Tuning an antibody Fv against SH3 domain-binding glutamic acid-rich-like protein

Let's begin with the surface our binder covers on SH3 domain-binding glutamic acid-rich-like protein. A serine-rich loop carries a phenylalanine into a helix lined with lysines and an arginine. Beside it lie further helical residues and a proline-rich loop.

The target sequence: MVVHVFTSSSSGFVTIKKKQQDVVRFLEANKMKSEEVDIMMSEEQRQWMYKNIPPEKGPVQGNPLPPQIFNRDRYCEDYDSFFESKESNTVFSFLGLKSQLASKEEP

The starting antibody Fv: VH: QVQLVQSGAEVKKPGASVKVSCKASGYTFTDYVMNWVRQAPGQGLEWMGNIYILHGYINYNEKFKNRVTMTRDTSTSTVYMELSSLRSEDTAVYYCARVDDSVLDYWGQGTLVTVSS VL: DIVMTQSPDSLAVSLGERATINCKSSQSLYDSFEGKNFVTWYQQKPGQPPKLLIYWASTRASGVPDRFSGSGSGTDFTLTISSLQAEDVAVYYCQNGLDETVTFGGGTKVEIK

Backbone model:
């Protein structure tokens, strides 16, 4: 299971860079297997990101901004949702990892 | 060399719309975010919003969100800002400005829009 | 929104004298990830667009004379012109660069006394 973080290396606002770093650092600190996908390096992967976010979760105008978080083909949502999941202590369920689904065998 | 060249001055009546263009050259257009800033006569700078060129994603200043439309044409490296339902207080010079690393590093020459009866 | 408050509104300085412009933000503009204060200064001469002067609180943009310097941190920032020249007559603006909502100070008009 690999979490994919779609990021952008393009110039812009520092807030985008901070959001991307916050996600990546959290995954690294918790030793979660992850891969960064720089959408500036691949038109194909950028278009895949746009297509694989449900329309109701995208912006009213234009296409979604990075960072965007996927577990394989499952959309985990954007930074704001990721941040909220950390605040509510539900981040493992948010990422589709063991904390919420793990113990089917235990209880 | 980075250049931002804007369309010419406009004179409009109240209730009309105006569309200002900003043509970029000297850099990779899609790598950057374009901002719109206006300045009424004798007044300070007022941010109107921006557009992420690659994504087409737009941030609006809430003050303008129902009257402003921002678009881009990547084939001509041009950004457009359209302001509708013009009022006399919309008389201003309108600037496009590129942002890089949170810095508005290059500005267009400005477009004077005059709204008068 | 982060409010940027400039003082004074106008300033008259004799040629060759020091001009000092203050800018205060409603929140800290220091970013620990980048290790920088995200405040930017612009110069606007009559009839011209604003021109980038100082970024990251203290870094001069290319071609900006050494007499211009920026200082400060957190919420309090200063633009200094060490020896005012005639061509420095302009309005100066500070800008919040920390978030995506761009906000400017009200401007400081610098004139020759």
């Amino acid at each position: 299971m690999v979490v994919h973080v779609f990021t952008s290396s393009s110039s812009g606002f520092v807030t985008i860079k901070k959001k991307q770093q916050d996600v990546v650092r959290f995954l690294e600190a918790n030793k979660m297997k992850s891969e960064e996908v720089d959408i500036m390096m691949s038109e194909e992967q950028r278009q895949w990101m746009y297509k694989n976010i449900p329309p109701e979760k995208g912006p009213v105008q234009g296409n979604p901004l990075p960072p965007q978080i996927f577990n394989r083909d499952r959309y985990c949502e954007d930074y704001d949702s990721f941040f909220e999941s950390k605040e509510s202590n539900t981040v493992f369920s948010f990422l589709g990892l063991k904390s919420q689904l793990a113990s089917k065998e235990e209880p | 060399q980075v250049q931002l060249v804007q369309s010419g001055a406009e004179v409009k009546k109240p209730g009309a719309s105006v569309k200002v263009s900003c043509k970029a050259s000297g850099y990779t257009f899609t790598d950057y975010v374009m901002n719109w800033v206006r300045q009424a006569p004798g007044q300070g700078l007022e941010w109107m919003g921006n557009i992420y060129i690659l994504h087409g994603y737009i941030n609006y200043n809430e003050k303008f969100k129902n009257r402003v439309t921002m678009t881009r044409d990547t084939s001509t490296s041009t950004v457009y800002m359209e302001l509708s339902s013009l009022r006399s207080e919309d008389t201003a010079v309108y600037y496009c400005a590129r942002v890089d690393d949170s810095v508005l590093d290059y500005w267009g020459q400005g477009t004077l829009v005059t709204v008068s009866s | 929104d982060i409010v940027m408050t400039q003082s004074p509104d106008s300033l008259a300085v004799s040629l060759g004298e020091r001009a000092t412009i203050n800018c205060k933000s409603s929140q800290s503009l220091y970013d620990s990830f980048e290790g920088k204060n995200f405040v930017t200064w612009y110069q606007q001469k009559p009839g011209q667009p604003p021109k980038l002067l100082i970024y990251w609180a203290s870094t001069r943009a290319s071609g900006v004379p050494d007499r211009f310097s920026g200082s400060g941190s957190g919420t309090d920032f200063t633009l200094t012109i060490s020896s005012l020249q005639a061509e420095d007559v302009a309005v100066y603006y500070c800008q919040n660069g920390l978030d995506e909502t761009v906000t400017f100070g009200g401007g400081t008009k610098v004139e020759i006394k």

Every structure and binding effect here is computed by a predictive model, and none is measured. Numbering runs sequentially along each chain. Binder residues carry the label VH or VL, and unlabelled residues belong to the target. Each candidate is made from the best design so far, the incumbent, and compared with it.

1. We start with Y to N at position 52 of VH and F to A at position 33 of VL. The tyrosine rests against L65, the phenylalanine against K18 and R25. Here's the takeaway: predicted binding deteriorates sharply. The model cannot place this candidate reliably, so we keep the starting design. Removing two rings probably costs packing, though we cannot divide the blame.

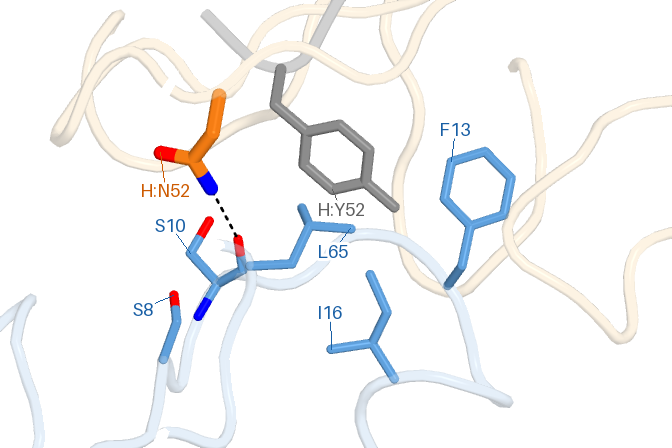
Y to N at VH position 52 near F13, I16 and L65, with the old side chain gray, the new one orange and target residues blue. The close-ups each come from a single predicted structure, whose polar contacts are dashed; the text follows the consensus of the predictions, so the two can differ.

2. Next come L to E at position 54 of VH and L to N at position 98 of VL. The first leucine lies against M40 and R46, while the second only grazes V14, T15 and K18. For this binder, the pair is predicted to hinder binding severely. No dependable complex emerges. Glutamate might seem a natural partner for R46, but this spot may prefer nonpolar contact with methionine and the arginine's stem.

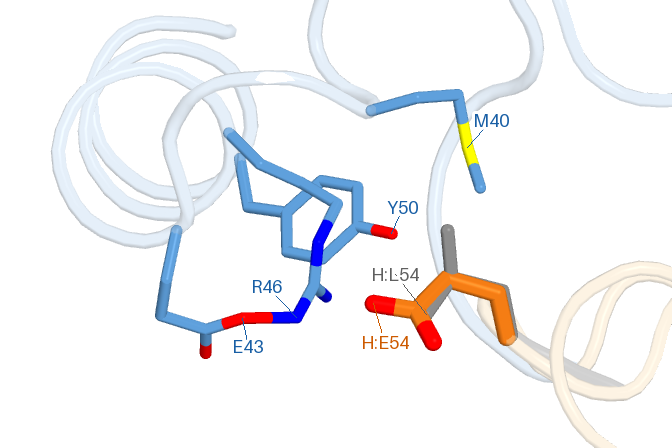
L to E at VH position 54, overlaid on the earlier pose beside M40, E43 and R46.

3. Now take H to D at position 55 and Y to D at position 57, both in VH. The histidine hydrogen-bonds to Y50 and, through its backbone, to N63. Both residues touch L65, and the tyrosine also meets P59. Our model estimates that binding is greatly diminished, and it offers no trustworthy arrangement. Two carboxylates are probably poor replacements for rings over proline and leucine.

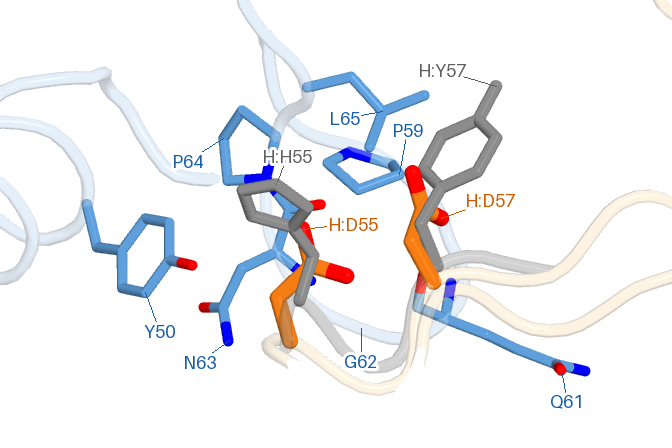
H to D at VH position 55 and Y to D at VH position 57, overlaid on the earlier pose near Y50, P59, N63 and L65.

4. This candidate combines D to H at position 100 of VH with L to F at position 98 of VL. The aspartate hydrogen-bonds to S11, and the leucine skims V14, T15 and K18. The computed effect is strongly unfavorable for binding. A lost hydrogen bond or crowding by the new ring could be responsible, but the structure is too uncertain to tell.

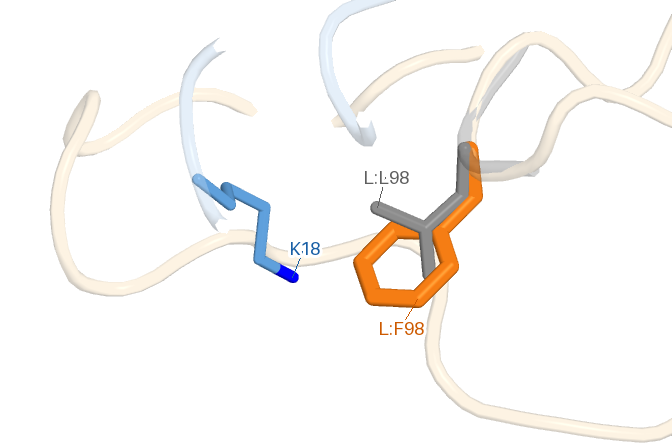
L to F at VL position 98, overlaid on the earlier pose beside K18.

5. Consider G to N at position 56 of VH with D to E at position 31 of VL. The glycine brushes Q61 and G62, and the aspartate forms a salt bridge with K18. The binder bearing these mutations is predicted to engage the target more tightly than the incumbent does, and both carry forward. The asparagine adds a light touch on N63. The glutamate meets K18 without the salt bridge, and VH Y60 loses its hydrogen bond to Q61. These contacts do not explain the gain.

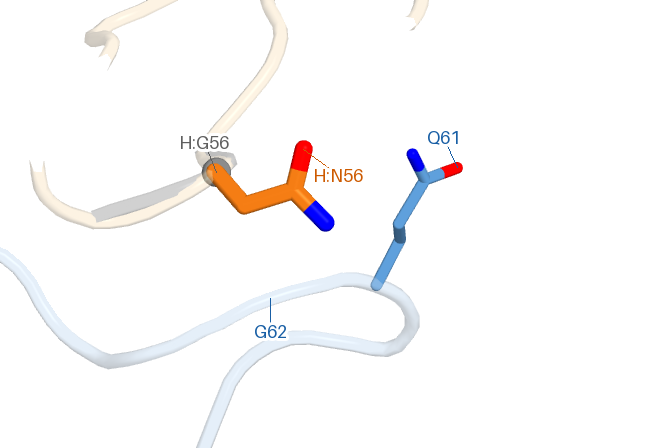
G to N at VH position 56, beside Q61 and G62.

6. In VH, we have N to D at position 35 and L to V at position 54. The asparagine scarcely reaches F13, and the leucine sits against M40 and R46. With these mutations, the complex is expected to form about as readily, so the incumbent stays. Both positions keep their contacts, VH D31 and VH D101 gain backbone hydrogen bonds to S11, and VH H55 reaches P66. A smaller nonpolar side chain apparently suffices at VH position 54.

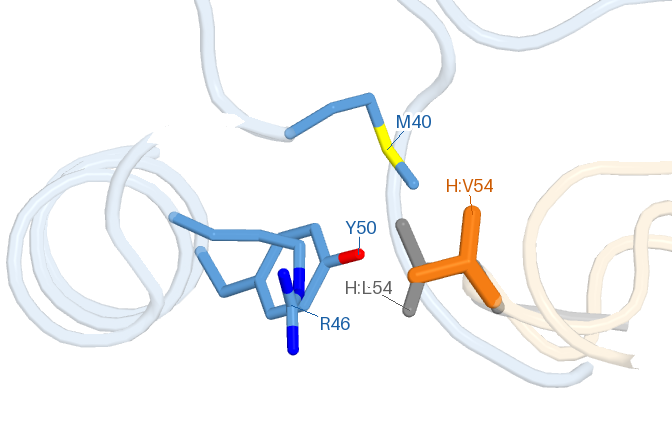
L to V at VH position 54, beside M40, R46 and Y50.

7. What about L to D at position 54 of VH with E to L at position 100 of VL? The leucine contacts M40 and R46, the glutamate F13 and I16. The takeaway is that modelled binding deteriorates badly, with no reliable placement. Once more an acid at VH position 54 is suspect, though losing the VL glutamate beside a basic helix could also matter.

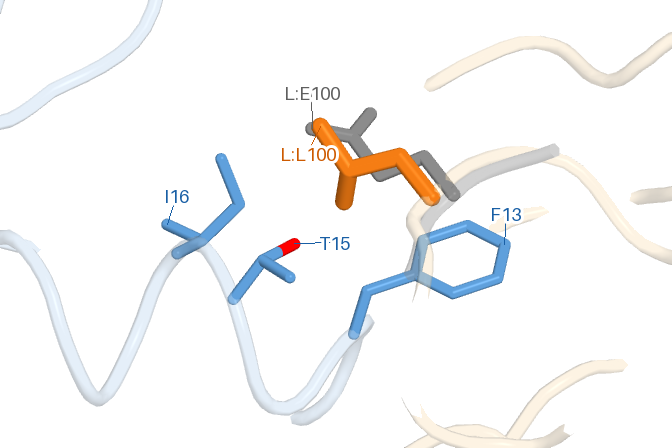
E to L at VL position 100, overlaid on the earlier pose near F13, T15 and I16.

8. Now we remove one hydroxyl and add another: Y to F at position 52 of VH and F to Y at position 38 of VL. The old rings touch L65 and V14, respectively. For this binder, the pair helps predicted binding, and it gives us a new incumbent. VH F52 now spans F13, I16 and L65, while VL Y38 stays on V14. Elsewhere, VH H55 meets P66 and VL E100 gains a salt bridge with K19. Shedding the hydroxyl plausibly lets the VH ring settle among hydrophobic residues, although either mutation may contribute.

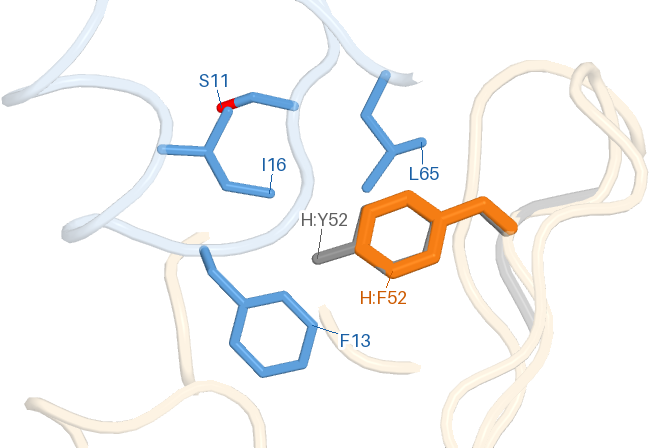
Y to F at VH position 52, beside F13, I16 and L65.

9. Next are Y to K at position 57 of VH and Y to F at position 38 of VL. The first tyrosine covers P59 and L65, the second V14. Our model estimates that this diminishes binding. Both replacements keep the same neighbors, so the contacts give no clear explanation. Lysine may cover the loop less well than a flat ring, or the VL hydroxyl may be useful.

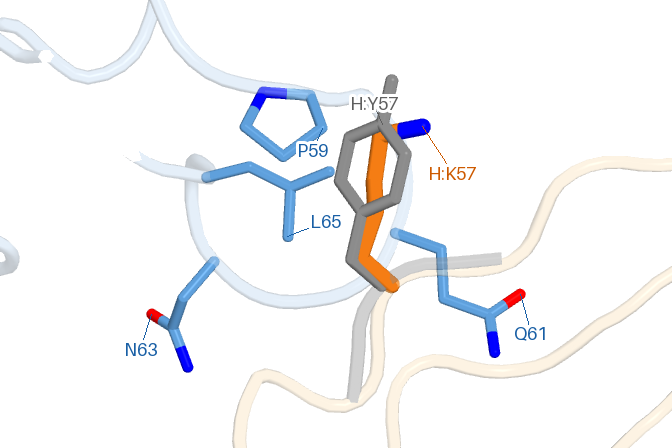
Y to K at VH position 57, near P59, Q61 and L65.

10. Here we pair Y to F at position 57 of VH with V to A at position 102 of VL. The tyrosine lies over P59 and L65, and the valine just grazes F13. The computed effect is unfavorable for binding. Phenylalanine keeps the ring's contacts, but alanine has no lasting contact with the target. Although VL E31 gains V14, VH H55 loses P66 and VL E100 loses its bridge to K19. Small trims may therefore loosen neighboring interactions.

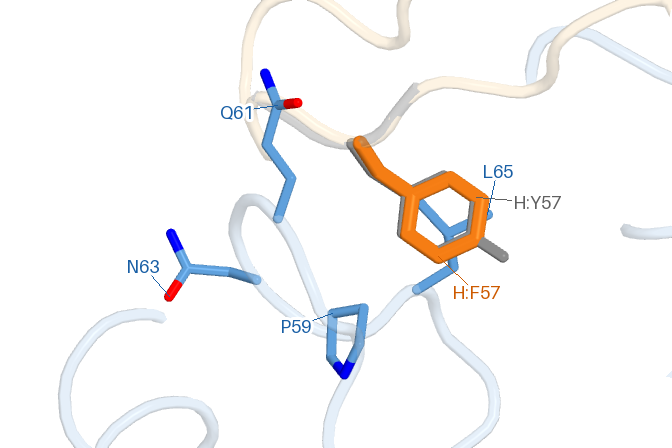
Y to F at VH position 57, near P59, N63 and L65.

11. Now come F to I at position 52 and N to G at position 56, both in VH. The phenylalanine contacts F13, I16 and L65, and the asparagine brushes Q61, G62 and N63. This candidate is predicted to engage the target far less tightly than the incumbent does, and its placement is uncertain. Since the starting design accommodates that glycine, suspicion falls on isoleucine, whose branched shape may not substitute for a ring.

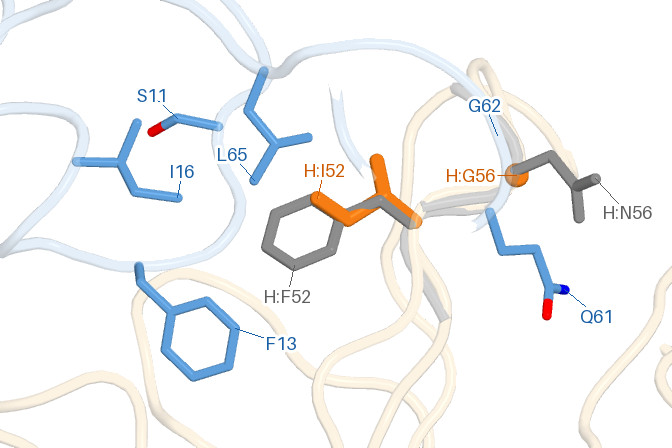
F to I at VH position 52 and N to G at VH position 56, overlaid on the earlier pose near F13, I16, Q61 and L65.

12. Staying in VH, take V to S at position 33 and Y to W at position 57. The valine presses on F13, the tyrosine on P59 and L65. If the binder undergoes these mutations, its complex is expected to form much less readily. We get no dependable structure. Serine may leave F13 poorly covered, or tryptophan may be too bulky for the loop.

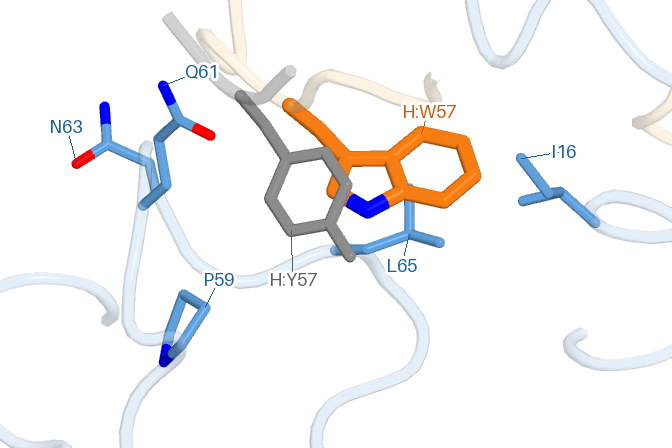
Y to W at VH position 57, near I16, P59 and L65.

13. Over in VL, we have F to L at position 33 and Y to E at position 38. In the incumbent, the phenylalanine leans on Q21 and R25, the tyrosine on V14. Here the takeaway is that predicted binding deteriorates. Leucine shifts to K17, K18 and Q21, and glutamate still touches V14. VL E31 trades K18 for V14, while VH H55 loses P66 and VH I58 loses Q61. A charge against nonpolar V14 is one plausible cost.

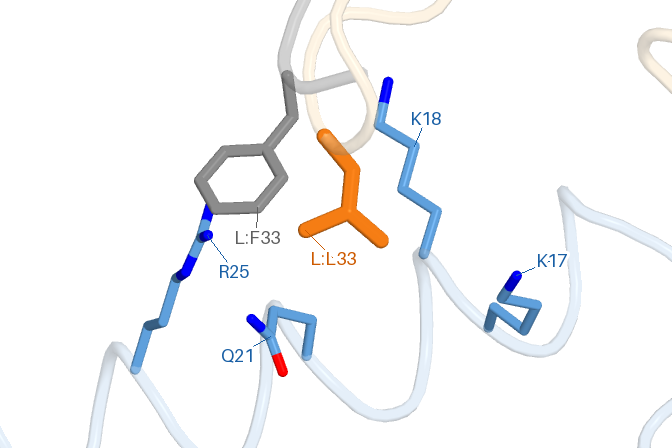
F to L at VL position 33, beside K17, K18, Q21 and R25.

14. This candidate carries H to N at position 55 and S to R at position 102, both in VH. The histidine hydrogen-bonds to Y50 and N63 and nestles against Y50, L65 and P66. The serine hydrogen-bonds to the backbone of G12 and V14. For this binder, the pair greatly hinders modelled binding, leaving no credible complex. Arginine may not fit so close to the target's backbone, and asparagine may sacrifice packing.

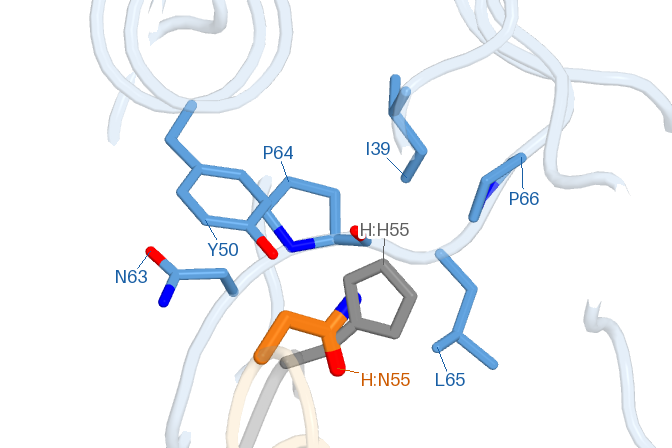
H to N at VH position 55, overlaid on the earlier pose near Y50, N63, L65 and P66.

15. Now consider H to I at position 55 of VH and F to T at position 33 of VL. The histidine contacts Y50, N63, L65 and P66, the phenylalanine Q21 and R25. Our model estimates that binding is essentially unchanged, so the incumbent stays. Isoleucine loses the hydrogen bond to Y50 but rests against Y50, N63 and L65, retaining the backbone pairing with N63. Threonine hardly reaches its neighbors, while VH N56 gains a hydrogen bond to Q61. Packing and backbone bonding may be enough at VH position 55.

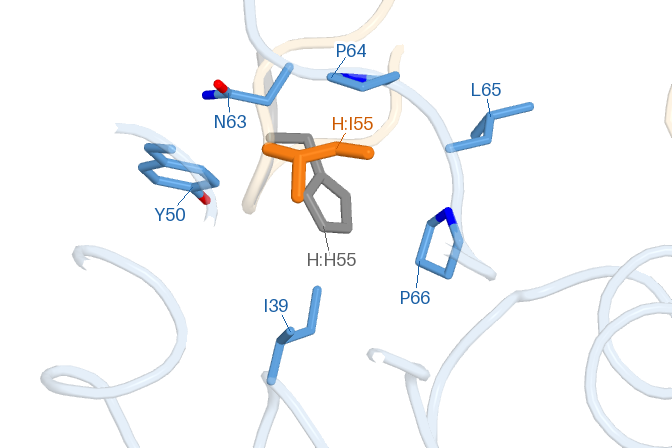
H to I at VH position 55, near Y50, N63 and L65.

16. Take D to K at position 31 of VH with F to D at position 33 of VL. The aspartate's backbone hydrogen-bonds to S10, and the phenylalanine lies against Q21 and R25. The computed effect is favorable for binding, and both mutations are kept. Lysine preserves the S10 bond and reaches M40, while the new aspartate forms salt bridges with K18 and R25. VH N56 gains a hydrogen bond to Q61, though VH H55 loses one to N63. Charge pairing with the basic helix is a likely reason, but neither mutation is tested alone.

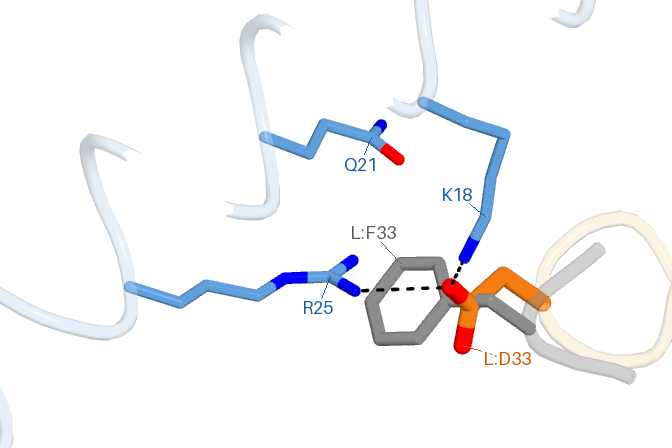
F to D at VL position 33, beside K18, Q21 and R25.

Candidate 16 is the overall best, with a confidently modelled interface and far better predicted binding than the start. Its mutations leave K31, F52 and N56 in VH, and E31, D33 and Y38 in VL.

The final sequence: VH: QVQLVQSGAEVKKPGASVKVSCKASGYTFTKYVMNWVRQAPGQGLEWMGNIFILHNYINYNEKFKNRVTMTRDTSTSTVYMELSSLRSEDTAVYYCARVDDSVLDYWGQGTLVTVSS VL: DIVMTQSPDSLAVSLGERATINCKSSQSLYESDEGKNYVTWYQQKPGQPPKLLIYWASTRASGVPDRFSGSGSGTDFTLTISSLQAEDVAVYYCQNGLDETVTFGGGTKVEIK

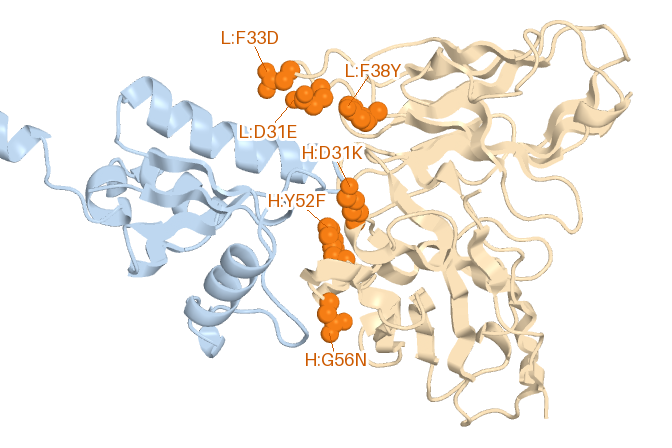
The whole final complex, with the target pale blue, the binder pale orange and side chains that differ from the start as orange spheres.

So what does this target want? Because the mutations come in pairs, our answer is an inference. The predictions favor nonpolar cover for F13 from VH V33, VH V99 and an aromatic ring at VH position 52, where phenylalanine also reaches I16 and L65. They favor leucine or valine at VH position 54, histidine or isoleucine at VH position 55, and tyrosines at VH position 57 and VL position 38. VH N56 bonds to Q61, while VH D101 and VH S102 hold the backbone at G12.

Along the basic helix, the predictions favor acids: VL E31, VL D33, VL E34 and VL E100 together pair with K17, K18, K19 and R25. They argue against acids on the nonpolar patches, loss of the ring at VH position 52, replacement of VH Y57, and bulk at VH position 102.